# How a helical minibinder meets a ubiquitin-like domain

The starting design is an 86-residue minibinder that lays its second and third helices across the strands and adjoining loops of its target, a ubiquitin-like domain-containing protein from Percomorphaceae.

Target sequence: MDITISLLKGEPHILRVHPHDTVGSLKILIQQKLGIACETQKLVFVNGSSTTLNNDSATLESYSLRSGAKLSLLVTPVTPVAPIQVFFQNDKGVNTTYDIKPDETVSHFKSRVEAREGVAVSQQRLLHEGKEMNEGKLSNYKIRANSTIFQTLRLRGG

Starting design: SNNFKKMSKKQIKRLKRMIRKIAKKNGEELSEDKVEQAANIIIALFLENGKEKFFEYLKYAFYQLFGHDVDKKDFMKIYRILYNAQ

Co-folded model of the target and the binder:
Amino acid sequence: MDITISLLKGEPHILRVHPHDTVGSLKILIQQKLGIACETQKLVFVNGSSTTLNNDSATLESYSLRSGAKLSLLVTPVTPVAPIQVFFQNDKGVNTTYDIKPDETVSHFKSRVEAREGVAVSQQRLLHEGKEMNEGKLSNYKIRANSTIFQTLRLRGG
Amino acid sequence: SNNFKKMSKKQIKRLKRMIRKIAKKNGEELSEDKVEQAANIIIALFLENGKEKFFEYLKYAFYQLFGHDVDKKDFMKIYRILYNAQ
């Protein structure tokens, strides 16, 4: 299906997409075609009401996008926050690095650890400066460049 | 929240009139398509964000429209139009 992307300044752009594409994949396509970083993209769709495409994992069809849909794109130039490198020490003392964004959530980061280390999110106990991180953003725990995040395990079955 | 809030045509016209007034104040004349687009973006941002974040996004929207910052007092005028439309 063809959709139109319109910035507040400049000419509209027509992109070919599939209904099962996610909002995240659309943002990647916009970055590839227009040079606008995914993190700076706010997409607004009007279908009886104005809706922001906030869920990057949702499909375009879940927002009722159809061929001929017109999306407005707002660029938020103070976001992207440059990724920072942090150190990660797993429960076996092995050190690795992650490039994280300060506004990244603890939950999302734990999912990245699961993907890389194979440890289920529910079993992860992550610490920074002795404080366990469970909810909120990594920046809420004073994570900055060269911080070390320590992993301990919550033993299953106790 | 992602509530499906619908503004009346009268309320949308009032918002568009304020957008045109702000544009004129900043030496800009916007096409009707741009005024419509800006109104739609502003409504969506208002419905999904608290006041502080809404004002942050208004700053970006007007910067993208005009290429420079806009007087913060004008954000309050827009906010009042949308808040009173509730």

Binder Ile41 sits among target Leu8, Val44, Ser72 and Leu74. Around this largely hydrophobic patch, binder Lys34, Gln37, Glu48 and Gln64 hydrogen-bond to the target's backbone. All structures and outcomes here are predictions, with no binding measurements behind them.

Each mutant changes binder residues in the current lead, initially the starting design, and is compared with that lead.

## Around target Leu8

What do Lys34Glu and Gln64Phe do together?

Result: The pair is predicted to be deleterious. Binder positions 34, 37 and 64 all lose their hydrogen bonds to the target's backbone. That loss plausibly outweighs the new contacts of Phe64 with target Leu7 and Lys9.

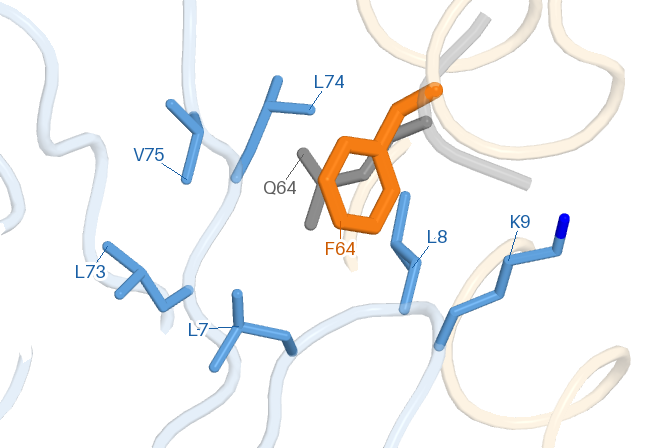
Gln64Phe near target Leu7, Leu8, Lys9 and Val75, with the old side chain gray, the new one orange and target residues blue. Each close-up shows one of several predicted models, with close polar atoms joined by dashes; the description keeps to bonds found in a majority of the models.

How does Ala61Val fare?

Result: This change is predicted to be beneficial, and the mutant becomes the current lead. Alanine only grazes target Leu8 and Leu74, whereas valine rests against Leu74, probably filling spare hydrophobic space.

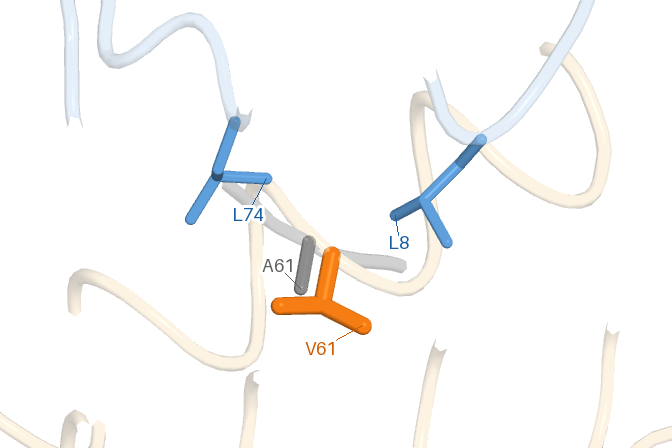
Ala61Val beside target Leu8 and Leu74.

What about Gln37Leu, Ala38Arg, Val61Ser and Leu65Ile?

Result: The set is predicted to be strongly deleterious. No reliable binding arrangement emerges, so new contacts cannot be read. Leucine cannot replace the side-chain hydrogen bonds of Gln37, and serine offers target Leu74 less nonpolar surface, so either might contribute.

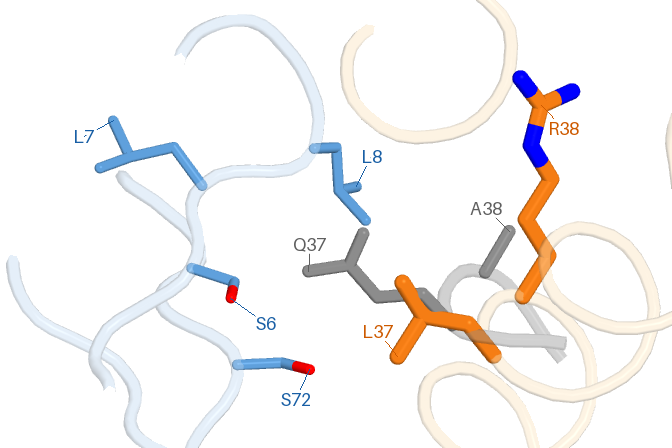
Gln37Leu and Ala38Arg near target Ser6, Leu7, Leu8 and Ser72.

## The rim at target Ser50 and Pro77

What happens with Ile43Gln and Leu47Ile?

Result: The pair is predicted to be neutral and is not kept. Both positions loosen their contact with target Ser50, suggesting that this peripheral packing matters little.

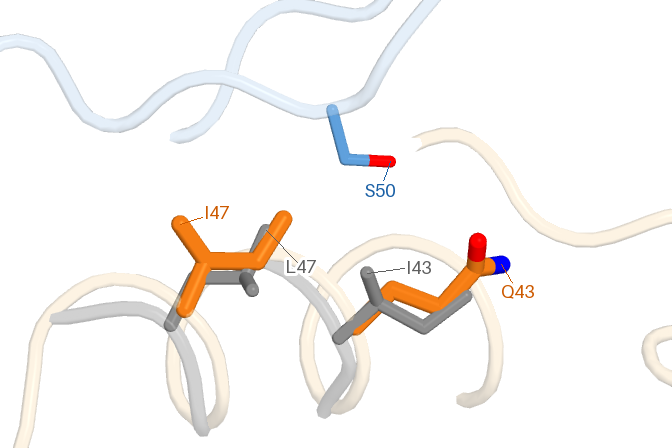
Ile43Gln and Leu47Ile beside target Ser50.

How does Tyr60Phe compare?

Result: It is predicted to be neutral, and tyrosine stays. Either ring lies against target Thr76 and Pro77, so the hydroxyl appears dispensable.

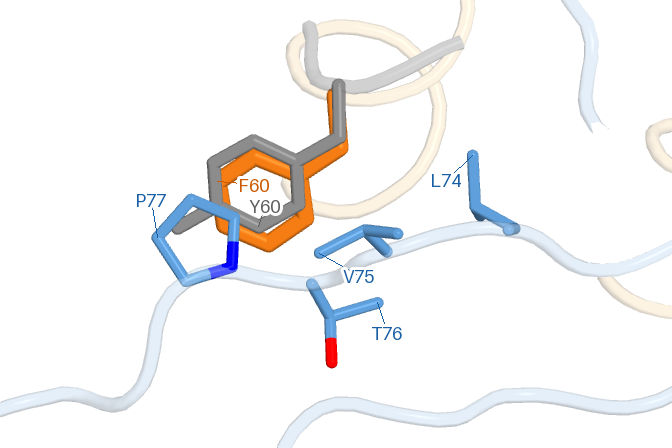
Tyr60Phe near target Thr76 and Pro77.

## The central patch and the binder's N-terminus

What follows from Ala38Arg and Ile41Val?

Result: Together they are predicted to be strongly deleterious. The binder can no longer be placed with confidence. Valine shortens the central side chain while arginine brings bulk and charge near target Leu8, and either could be responsible.

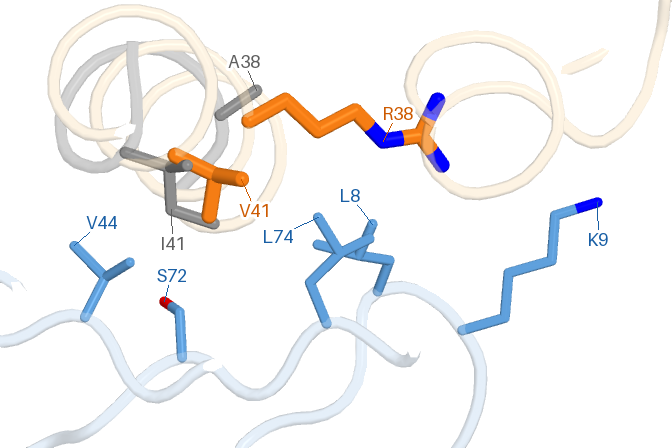
Ile41Val and Ala38Arg near target Leu8, Val44, Ser72 and Leu74.

And Ala38Glu with Ile41Leu?

Result: This pair is also predicted to be strongly deleterious. Leu41 still meets target Leu8, Val44 and Leu74 but misses target Ser72, which also loses its hydrogen bond to binder Gln37. Glu38 makes no lasting contact. Isoleucine's shape may matter, although the added charge clouds that reading.

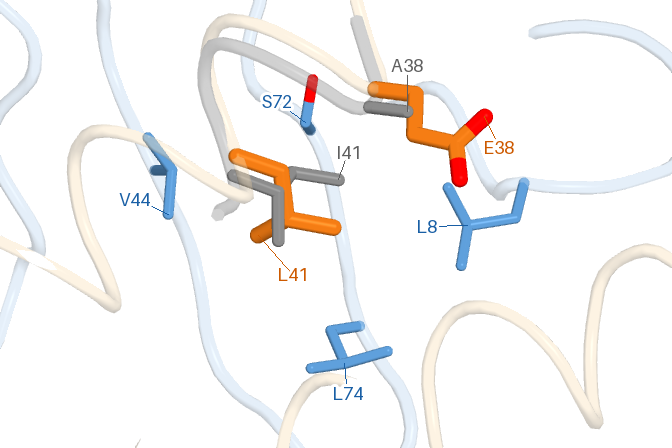
Ile41Leu and Ala38Glu near target Leu8, Val44, Ser72 and Leu74.

What does Lys5Ile do?

Result: The change is predicted to be neutral and is left behind. Neither side chain in this binder loop engages the target steadily.

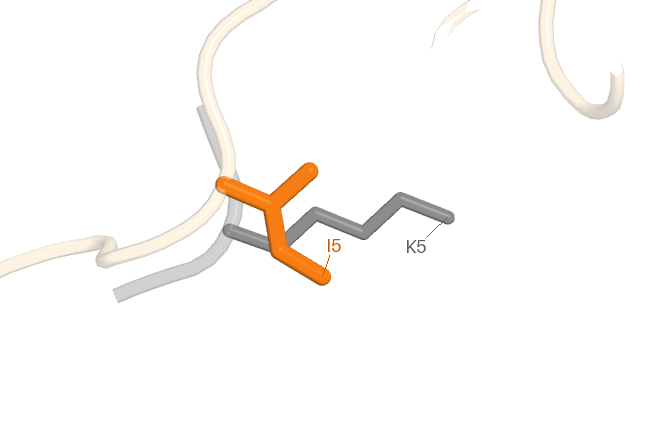
Lys5Ile, with no target residue near enough to draw.

## The polar border

How do Asn49Tyr and Gln64Asn perform?

Result: They are predicted to be beneficial, and both enter the current lead. Binder loop position 49, previously unengaged, now lies against target Lys42 and hydrogen-bonds to it. Asn64 keeps the bond to the backbone of target Val75 and adds contact with target Leu74. These gains may outweigh the lost bond between binder Gln37 and target Leu7, but neither change can be credited alone.

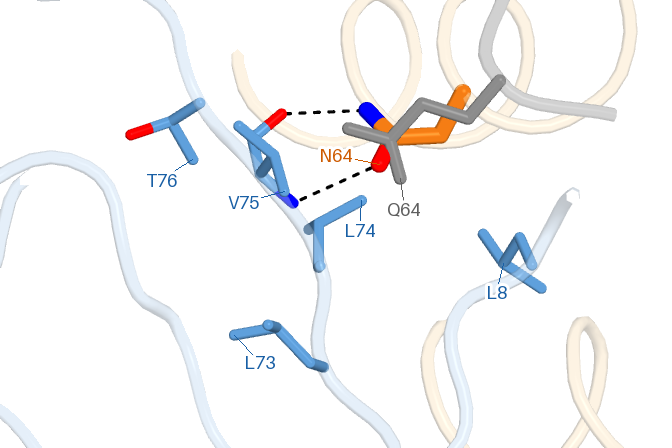
Gln64Asn near target Leu8, Leu74 and Val75.

What comes of Gln37Asn, Glu48Asp, Tyr60Asp and Asn64Leu?

Result: This mutant is predicted to be strongly deleterious. Asn37 still forms hydrogen bonds, but Asp48 no longer reaches target Asn54, Asp60 leaves target Thr76, and Leu64 cannot hydrogen-bond to target Val75. Binder Ile41 also slips off target Val44. The damage may be cumulative.

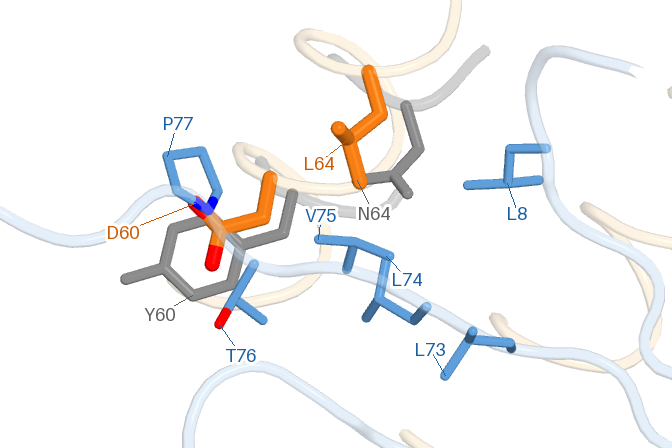
Asn64Leu and Tyr60Asp near target Leu74, Val75, Thr76 and Pro77.

What about Lys34Arg, Ala44Leu, Tyr49Trp and Leu65Asp?

Result: The combination is predicted to be strongly deleterious, leaving no trustworthy model of the complex. Leucine may crowd the space where Ala44 meets target Val44 and Ser50, and Asp65 would put charge against target Leu8. Both explanations are conjecture.

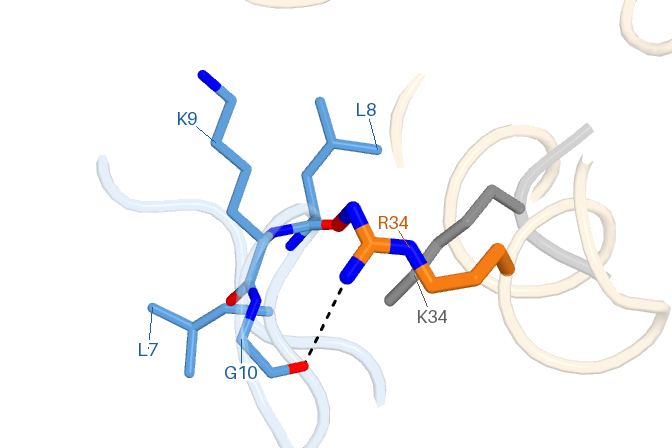
Lys34Arg near target Leu7, Leu8, Lys9 and Gly10.

How do Leu47Lys, Lys51Arg, Phe55Ile and Met76Glu fare?

Result: The set is predicted to be beneficial, and all four join the current lead. Where leucine only brushes target Ser50, Lys47 hydrogen-bonds to its backbone, and binder Ala44 gains contact with target Thr51. The other three positions have no steady target contact before or after, though they could act through the binder's fold.

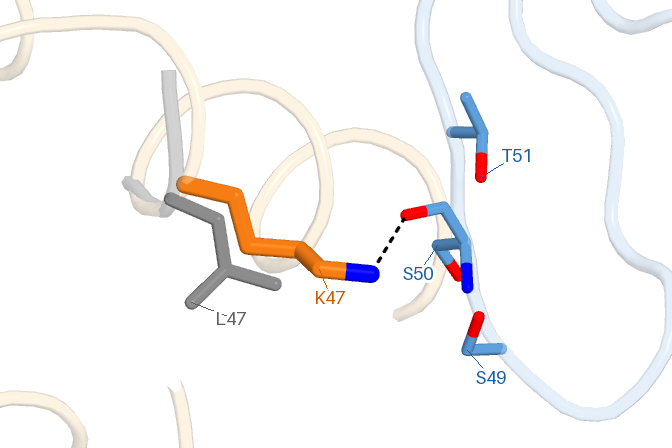
Leu47Lys beside target Ser49, Ser50 and Thr51.

## Across the strands, from target Lys42 to Val75

What do Lys6Ala, Ile41Arg, Glu48Leu and Tyr57Glu do?

Result: They are predicted to be strongly deleterious, and the binder's placement becomes uncertain. Arginine would bury charge in the hydrophobic center, leucine cannot keep the salt bridge from Glu48 to target Lys42, and position 57 loses the ring that meets target Lys42 and Thr76. Any of these could contribute.

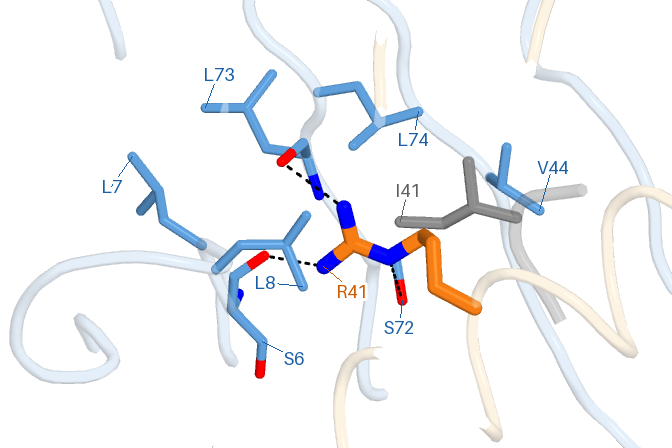
Ile41Arg near target Leu8, Val44, Ser72 and Leu74.

What happens with Lys24Arg, Tyr49Asn, Asn64Gln and Phe75Lys?

Result: This mutant is predicted to be deleterious. Target Lys42 loses both its tyrosine partner and its salt bridge to binder Glu48, a plausible cause. Gln64 still bonds to target Val75, while binder positions 24 and 75 remain outside the interface.

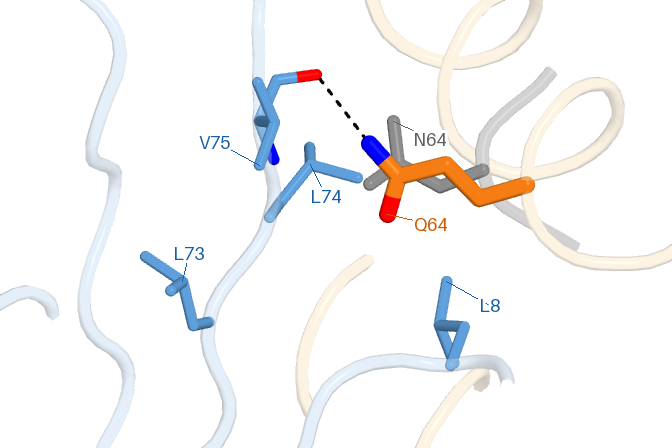
Asn64Gln near target Leu8, Leu74 and Val75.

And Val61Leu with Asn64Gln?

Result: The pair is predicted to be neutral, so the current lead stands. Leu61 reaches target Leu8 as well as Leu74, and Gln64 keeps the bond to target Val75. Extra packing may offset the loss of polar links from binder Glu48 and Tyr49 to target Lys42.

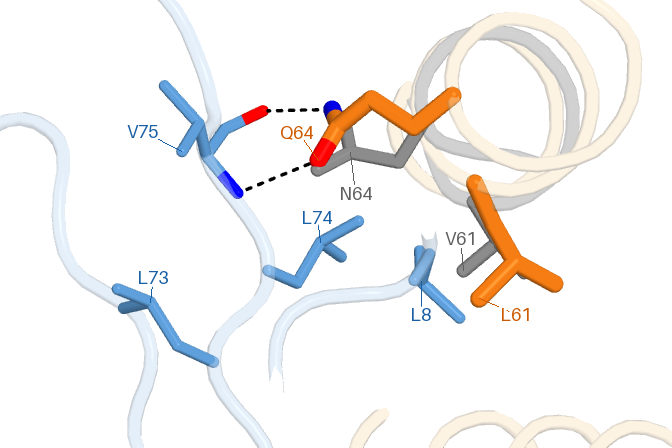
Asn64Gln and Val61Leu near target Leu8, Leu74 and Val75.

What does Ile41Phe do alone?

Result: It is predicted to be strongly deleterious. The ring touches target Lys42 and Leu73 but gives up target Leu8, while binder Ala44 and Glu48 lose packing against target Thr51 and Asn54, respectively. Extra bulk at the center probably disturbs the surrounding fit.

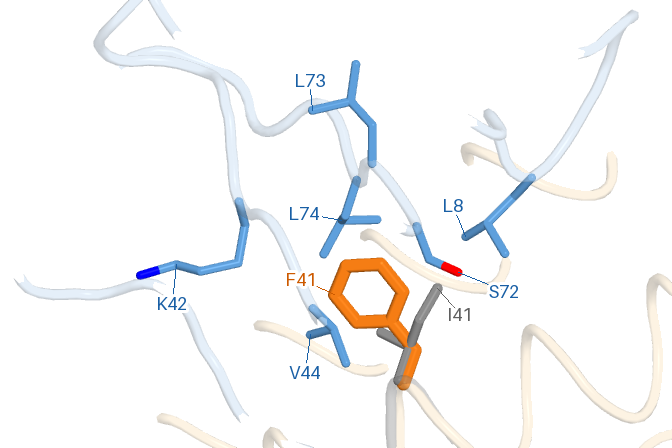
Ile41Phe among target Leu8, Lys42, Val44, Leu73 and Leu74.

## The whole interface

The best design carries Leu47Lys, Asn49Tyr, Lys51Arg, Phe55Ile, Ala61Val, Gln64Asn and Met76Glu. It is predicted to be far better than the start, with a confidently modelled interface.

Final design: SNNFKKMSKKQIKRLKRMIRKIAKKNGEELSEDKVEQAANIIIALFKEYGREKFIEYLKYVFYNLFGHDVDKKDFEKIYRILYNAQ

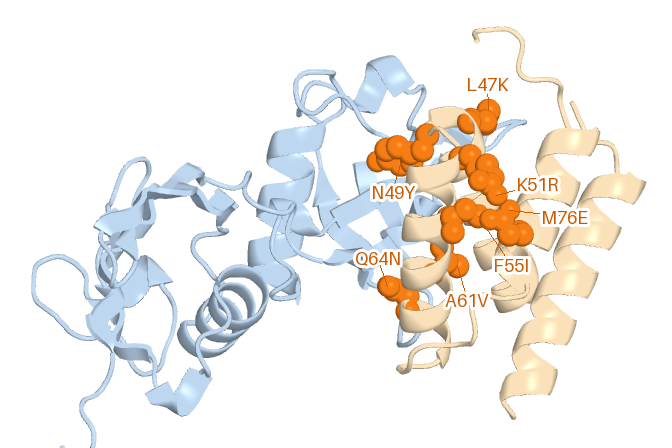
The final complex, with the target pale blue, the binder pale orange and changed side chains as orange spheres.

The predictions favor isoleucine at binder position 41, fitted among target Leu8, Val44, Ser72 and Leu74, with a medium-sized hydrophobic side chain at binder position 61. Tyrosine and phenylalanine serve about equally at binder position 60.

Around that core, they favor side chains that hydrogen-bond to the target's backbone: binder Lys34, Gln37, Lys47 and an amide at position 64. Binder Glu48 and Tyr49 appear to suit target Lys42. These preferences come from grouped changes and are less certain.

The clearest thing to avoid is a bulky ring at binder position 41. The predictions also disfavor combinations that remove the border's hydrogen bonds or put charge at binder positions 38, 41 or 65, next to target Leu8.